Designing a minibinder against a sulfotransferase family protein

The target is a sulfotransferase family protein from Pseudomonadota.

Target sequence: MKLFVIGFPKSGTTTLNKALEASGMSALHWRQGEKFLGKMIYDAYMAGEDPLRDFADIDCITQADVCLPRHKLNYWPNLDFQIIAAIRRYHPDCLLALNYRDPVKVVSSMNRWLDMRKRFIASDIPGLPKGFGAKDSELLTWIEGHYDACRRLLGSDPNFFEYDIEDPKAPQILSERLGIELAWWGKANVNEAA

Starting binder sequence: RPPTLKEDSLQILRAFLRQIRREGAPSAVIAAAERFYRSVDRNPEPTGNEIFRQADQLASDFPKYALGLLDKLIDLAEEHDNQNGGDN

Co-folded model of the target and the binder:
């Protein structure tokens, strides 16, 4: 594993996944076929094994979370510092990337996306206990709290970095950290056929 | 012109119906999937939320057959959101 993203959904994970694949890296985004990445990671961790045991041929995980509580799928290894710490132990050279996005914009997307607020309220999520998330202020506290925790706990780790998905330098930062040239960035979001 | 969310959803639902018929799914599963197809087909502008809610219910009722359909329709909604300048 070369890159593991430790930020939120609705923070450019699809754009990143497409850019990594276009540059010849193998990347996974929330599921692999009928299996959910977050569940696979927790199953391995809870077995006392490498959390990434099932991903030997995968270069990047861009989104590890799944939250479908009606189907008993609620796994957030990307926000769980016990899992992040285990990934660092087993994969000391793996980059841990915080995909920063303006928390106000993240909350706005969560409010529009596939009943996401309702799914979060119904779920125990790292930093957001079941029953919280009904107010925008609670979601903002959650997101900002995780960003602060990443910076305080991982800020001295040479394999931790953050990038802002709206920063025009984001592809350069990623290219330098990964030792690749990103062939594409963000065009799918701005290339509406005119 | 690029396909709409409705057109892409109906294509996925038709492929799903062909698959579950080929696999010999129970008539209750096929009937529920046909009701979902007709509900989307009759709606001139179905939203990602409306499609998600119906797929979520079908997967809850018939997880063996429909959890994969739910996942594909989530991916489809994300792709359409991304194409329209969404926040992915």
């Amino acid at each position: 594993m070369k890159l593991f993203v430790i930020g939120f959904p609705k923070s450019g994970t699809t754009t990143l996944n497409k850019a990594l694949e276009a540059s010849g890296m193998s990347a996974l985004h929330w599921r692999q076929g009928e299996k959910f990445l977050g569940k696979m990671i927790y199953d391995a961790y809870m077995a006392g094994e490498d959390p990434l045991r099932d991903f030997a041929d995968i270069d990047c995980i861009t989104q590890a979370d799944v939250c479908l509580p009606r189907h008993k799928l609620n796994y957030w290894p990307n926000l769980d510092f016990q899992i992040i710490a285990a990934i660092r132990r087993y994969h000391p050279d793996c980059l841990l990337a915080l995909n920063y996005r303006d928390p106000v914009k993240v909350v706005s997307s969560m409010n529009r996306w596939l009943d996401m607020r309702k799914r979060f309220i119904a779920s125990d999520i790292p930093g957001l206990p079941k029953g919280f998330g009904a107010k925008d202020s609670e979601l903002l506290t959650w997101i900002e709290g995780h960003y602060d925790a990443c910076r305080r706990l991982l800020g001295s780790d040479p394999n931790f970095f953050e990038y802002d998905i709206e920063d025009p330098k984001a592809p350069q930062i990623l290219s330098e950290r990964l030792g690749i040239e990103l062939a594409w960035w963000g065009k799918a979001n701005v290339n509406e056929a005119a | 012109r690029p396909p709409t969310l409705k057109e892409d959803s109906l294509q996925i639902l038709r492929a799903f119906l062909r698959q579950i018929r080929r696999e010999g799914a129970p008539s209750a599963v096929i009937a529920a999937a046909e009701r979902f197809y007709r509900s989307v087909d009759r709606n001139p502008e179905p939203t990602g939320n409306e499609i998600f809610r119906q797929a979520d219910q079908l997967a809850s009722d018939f997880p063996k057959y429909a959890l994969g359909l739910l996942d594909k329709l989530i991916d489809l909604a994300e792709e359409h959101d991304n194409q329209n300048g969404g926040d992915n």

Every structure and effect described here comes from computational prediction, not measurement.

The first variant carries I74→Q in binder helix 4, where the isoleucine rests against target W30, L68 and L114. The edit is computed to be strongly unfavorable, and the starting design remains the incumbent, the best design so far. No reliable bound arrangement emerges. A polar amide is probably a poor partner for this aromatic and aliphatic patch, since burying it costs hydrogen bonds to water.

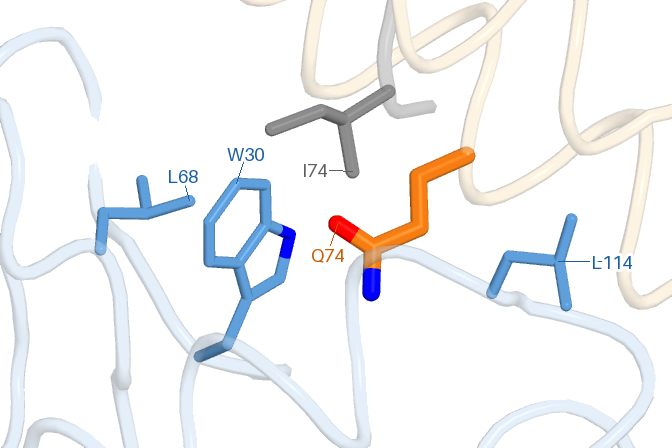
Binder edit I74→Q with target W30, L68 and L114; in close-ups the old side chain is gray, the new one orange and target residues blue. Throughout, dashed lines are the polar contacts of just the one model drawn; the discussion ignores those that don't recur across predictions.

In helix 3, the edit D56→E lengthens an aspartate that forms a salt bridge with target R70 and both touches and hydrogen bonds to target H71. This variant is a much poorer predicted binder and is dropped. Its placement on the target is uncertain. Because the charge is unchanged, the likely issue is reach: an extra methylene may push the carboxylate out of position.

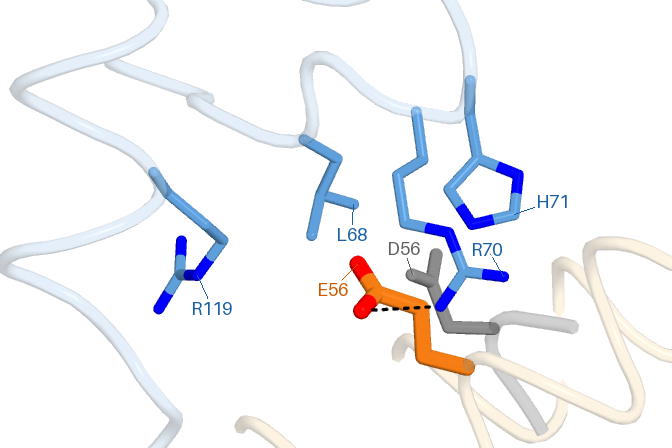
Binder edit D56→E with target L68, R70, H71 and R119.

Target H71 also meets binder L70, in helix 4, which the edit L70→V shortens. The calculation heavily disfavors the change, so leucine stays. There is no dependable model of the complex, but valine may fall short of the histidine ring, and its branching near the backbone suits a helix less well.

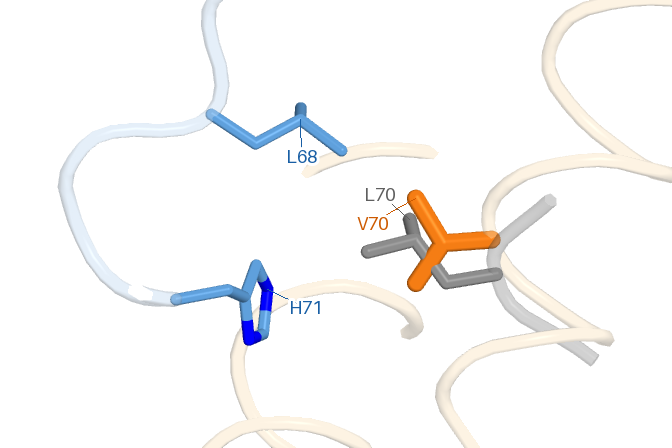
Binder edit L70→V beside target L68 and H71.

The edit D87→G removes a side chain in the binder's terminal loop that lies against target R101 and pairs with its charge. Predicted affinity is essentially unchanged, and the incumbent is kept. The glycine backbone hydrogen bonds to target R101, while binder R53 gains packing against target D115. These contacts may offset the lost salt bridge, or the bridge may contribute little.

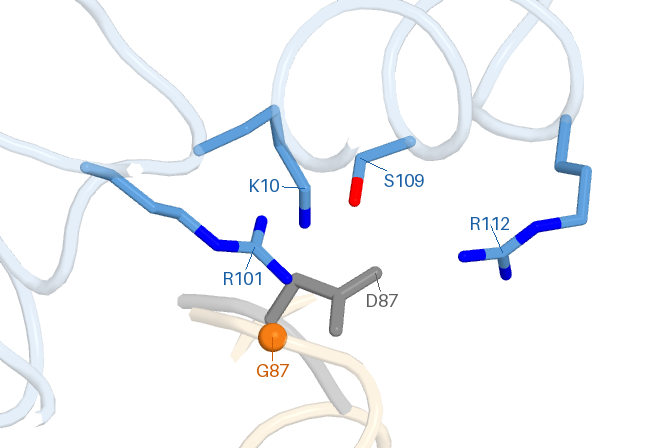
Binder edit D87→G with target K10, R101, S109 and R112.

Binder N49, in helix 3, hydrogen bonds to the backbone of target L114 and D115. The edit N49→I is expected to reduce affinity sharply and is set aside. The prediction cannot settle on a binding mode. Isoleucine's side chain makes no hydrogen bonds, so it would plausibly cover polar backbone groups without satisfying them.

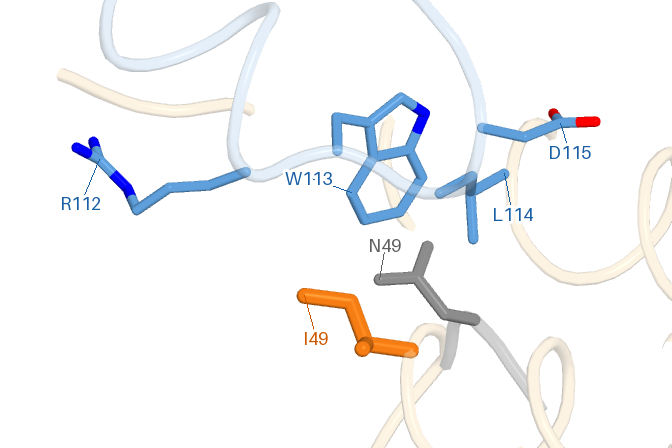
Binder edit N49→I near target R112, W113, L114 and D115.

Along the same helix, F52→Q replaces a ring that sits against target L68 and L114. The result is a far poorer predicted binder, and phenylalanine is retained. With no trustworthy structure, the reason must be inferred: binder F52 and I74 share these target leucines, and glutamine may break up that hydrophobic cluster.

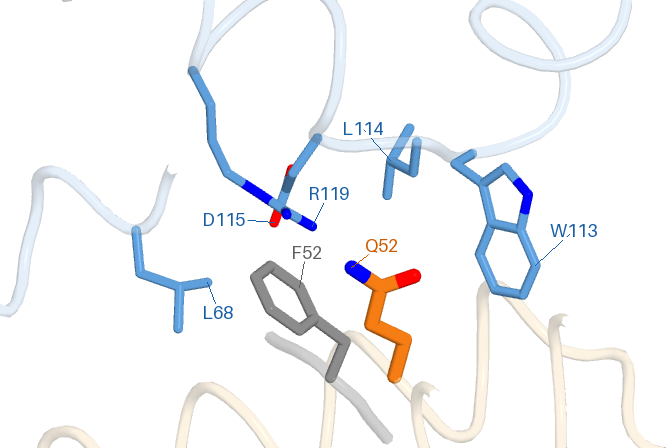
Binder edit F52→Q with target L68, W113, L114, D115 and R119.

The edit A77→P falls in helix 4, where alanine tucks against target W113 and L114. It is strongly disfavored by the calculation, leaving the incumbent in place. The variant cannot be positioned with confidence. Proline lacks the backbone amide hydrogen that a helix needs, so it probably distorts a segment that presents much of the binding surface.

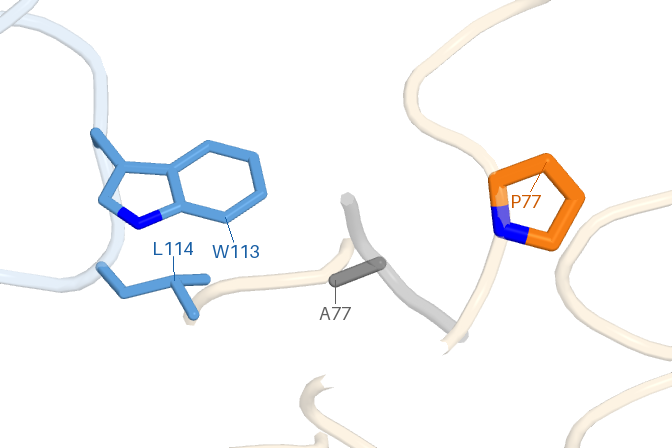
Binder edit A77→P, laid onto the earlier design's pose, with target W113 and L114.

Another variant, D56→I, puts a hydrocarbon in place of the carboxylate that engages target R70 and H71. A large loss of affinity is predicted, and the edit is discarded. No convincing complex is found. Isoleucine can supply neither the salt bridge nor the hydrogen bond; together with the glutamate result, this suggests that both charge and length matter here.

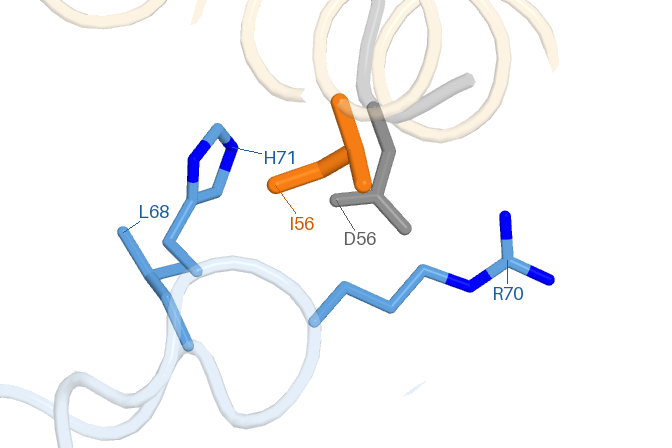
Binder edit D56→I beside target L68, R70 and H71.

With F52→D, the ring lying on target L68 and L114 gives way to a short acid. This is computed to be highly unfavorable, so the incumbent stands. The bound geometry is unresolved. Aspartate, like glutamine, removes a broad nonpolar surface, and its charge would presumably be costly to bury beside leucines.

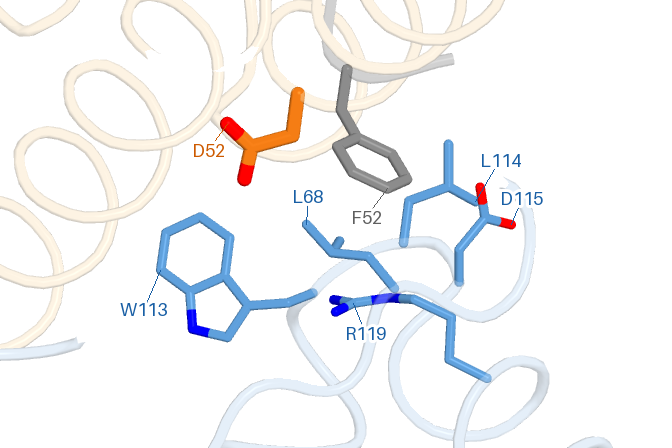
Binder edit F52→D among target L68, W113, L114, D115 and R119.

The edit G85→T adds a side chain at a binder loop position that has no consistent contact with the target. It is expected to reduce affinity greatly and is not kept. Threonine does touch target R112, so the contacts do not explain the loss. One possibility is that the loop needs a backbone shape that glycine adopts more easily.

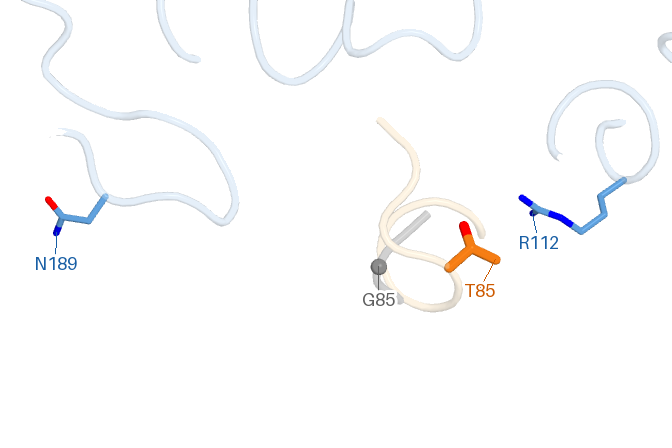
Binder edit G85→T with target R112 and N189.

At the end of helix 4, Q83→R changes another residue with no lasting target contact. The variant is a better predicted binder and becomes the incumbent, so R83 is carried forward. The arginine makes no stable contact either. Elsewhere, binder F52 gains packing against target R119, binder R53 does so against target D115, and the backbones of binder D87 and target G12 form a hydrogen bond. The effect seems indirect; a positive charge may steady the end of this acidic helix.

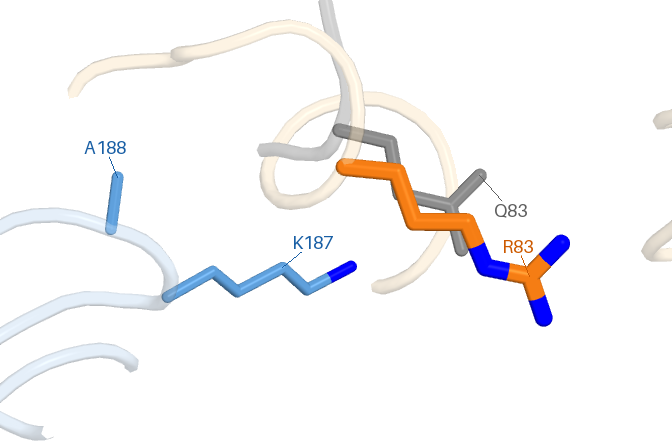
Binder edit Q83→R with target K187 and A188.

On this new background, L67→F enlarges a helix 4 residue that leans on target H71. The calculation disfavors the edit, and leucine remains. Phenylalanine keeps that contact and also reaches target F36 and L73, but binder D56 loses its packing against target R70, and binder D71 against target W30 and F36. The ring may gain its own contacts at its neighbors' expense.

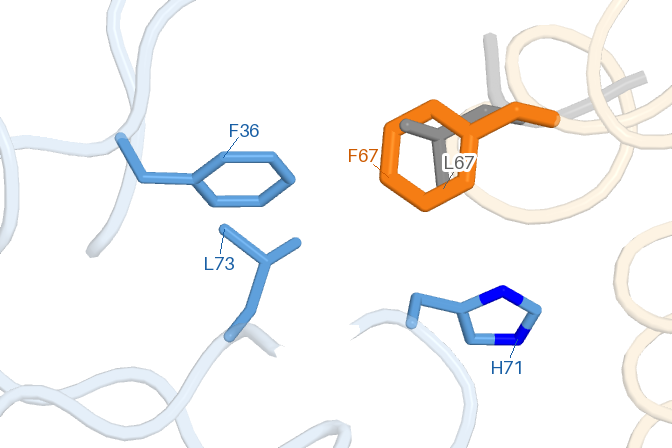
Binder edit L67→F beside target F36, H71 and L73.

The edit I74→W places a large aromatic group where isoleucine meets target W30, L68 and L114. Predicted affinity falls steeply, and the incumbent is unchanged. No credible pose is obtained. Since polar glutamine and bulky tryptophan both fare badly, the site appears to require a nonpolar side chain of limited size.

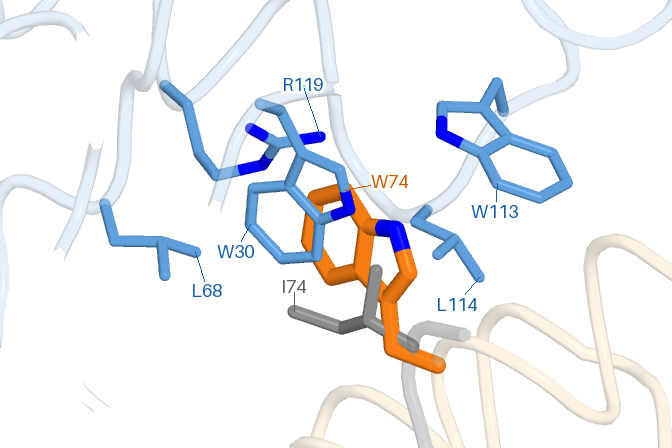
Binder edit I74→W among target W30, L68, W113, L114 and R119.

In helix 3, Q57→M exchanges an amide that hydrogen bonds to target R70 for a thioether. This is computed to be unfavorable, so glutamine is kept. Methionine finds no steady partner, binder D56 loses its packing against target R70, and binder D87 loses a backbone hydrogen bond to target S11. The glutamine may help hold the target arginine where the binder's D56 can engage it.

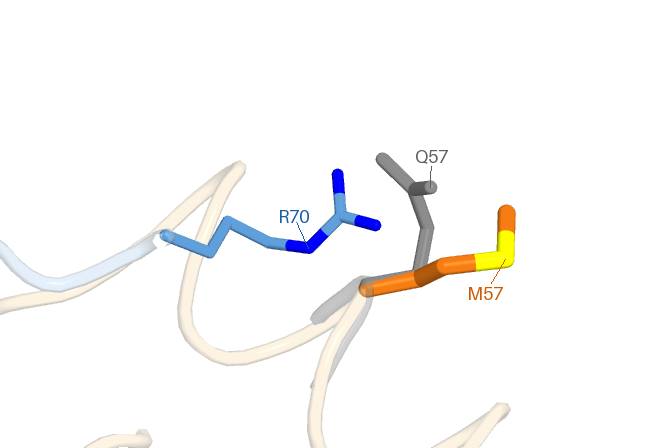
Binder edit Q57→M beside target R70.

The edit D56→E now returns, with binder R83 present. In the incumbent, the aspartate lies against target R70, forms a salt bridge with it, and hydrogen bonds to target H71. The variant is a poorer predicted binder, though the drop is less severe than before, and it is not adopted. Glutamate keeps the salt bridge and touches both target residues, but the hydrogen bond disappears. This supports the inference that aspartate's shorter reach serves both partners at once.

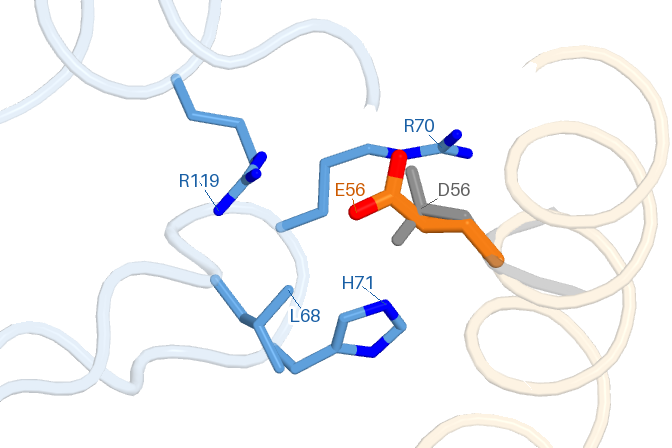
Binder edit D56→E with target L68, R70, H71 and R119.

Binder D71, in helix 4, sits against target W30, R31 and F36 without forming a salt bridge. The edit D71→L is expected to enhance affinity, and this variant becomes the incumbent. Leucine keeps those neighbors and adds contact with target E34, along with a backbone hydrogen bond to target R31. Some packing is lost, between binder F52, D56 and D75 and target R119, R70 and W30, respectively. A nonpolar side chain probably suits the target's aromatic rings better than a carboxylate that must shed water to lie there.

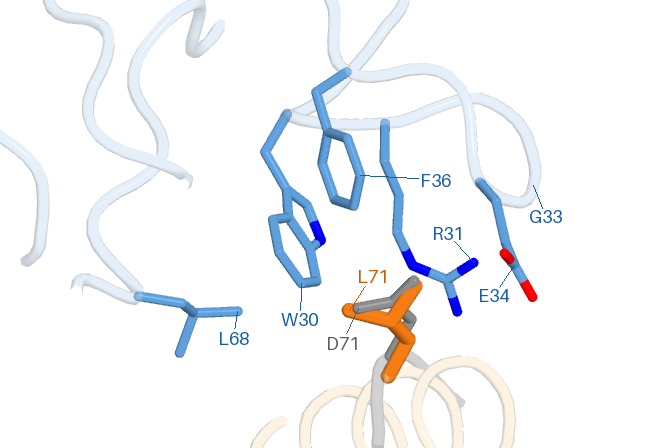
Binder edit D71→L among target W30, R31, G33, E34, F36 and L68.

The best design overall combines Q83→R and D71→L. It is a far better predicted binder than the starting design, and its interface is modelled with confidence.

Final binder sequence: RPPTLKEDSLQILRAFLRQIRREGAPSAVIAAAERFYRSVDRNPEPTGNEIFRQADQLASDFPKYALGLLLKLIDLAEEHDNRNGGDN

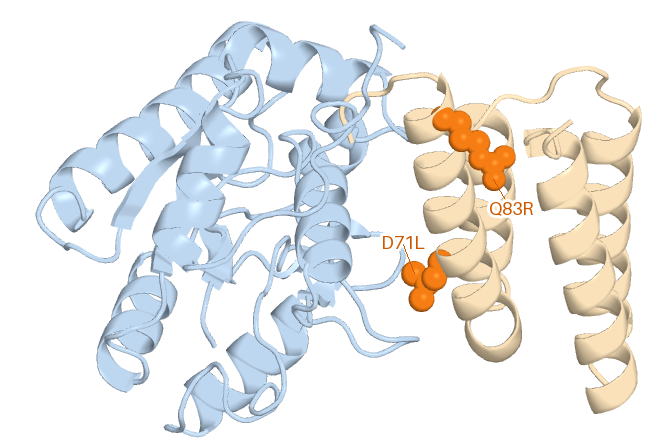
The whole final complex, with the target pale blue, the binder pale orange and the changed binder side chains, L71 and R83, as orange spheres.

Against this target, the predictions favor a close-fitting hydrophobic center on binder helices 3 and 4. Aromatic F52 and medium-sized I74 cover target L68 and L114, with I74 also reaching target W30. Leucine at binder position 71 suits target W30 and F36, and leucines at 67 and 70 are preferred against target H71.

Around that center, the predictions favor precisely placed polar groups: the amide of binder N49 against the target backbone near L114, the short acid D56 for target R70 and H71, and the amide of Q57 for target R70. Binder R53, D75 and E78 also make polar contacts, although no variant tests them. Arginine is favored at binder position 83, apparently indirectly, while the side chain at 87 seems dispensable.

The calculations argue against polar replacements at binder positions 52 and 74, larger rings at 67 and 74, valine at 70, nonpolar replacements at 49, 56 and 57, and a longer acid at 56. They also disfavor restricting the backbone with proline at 77 or replacing the loop glycine at 85 with threonine.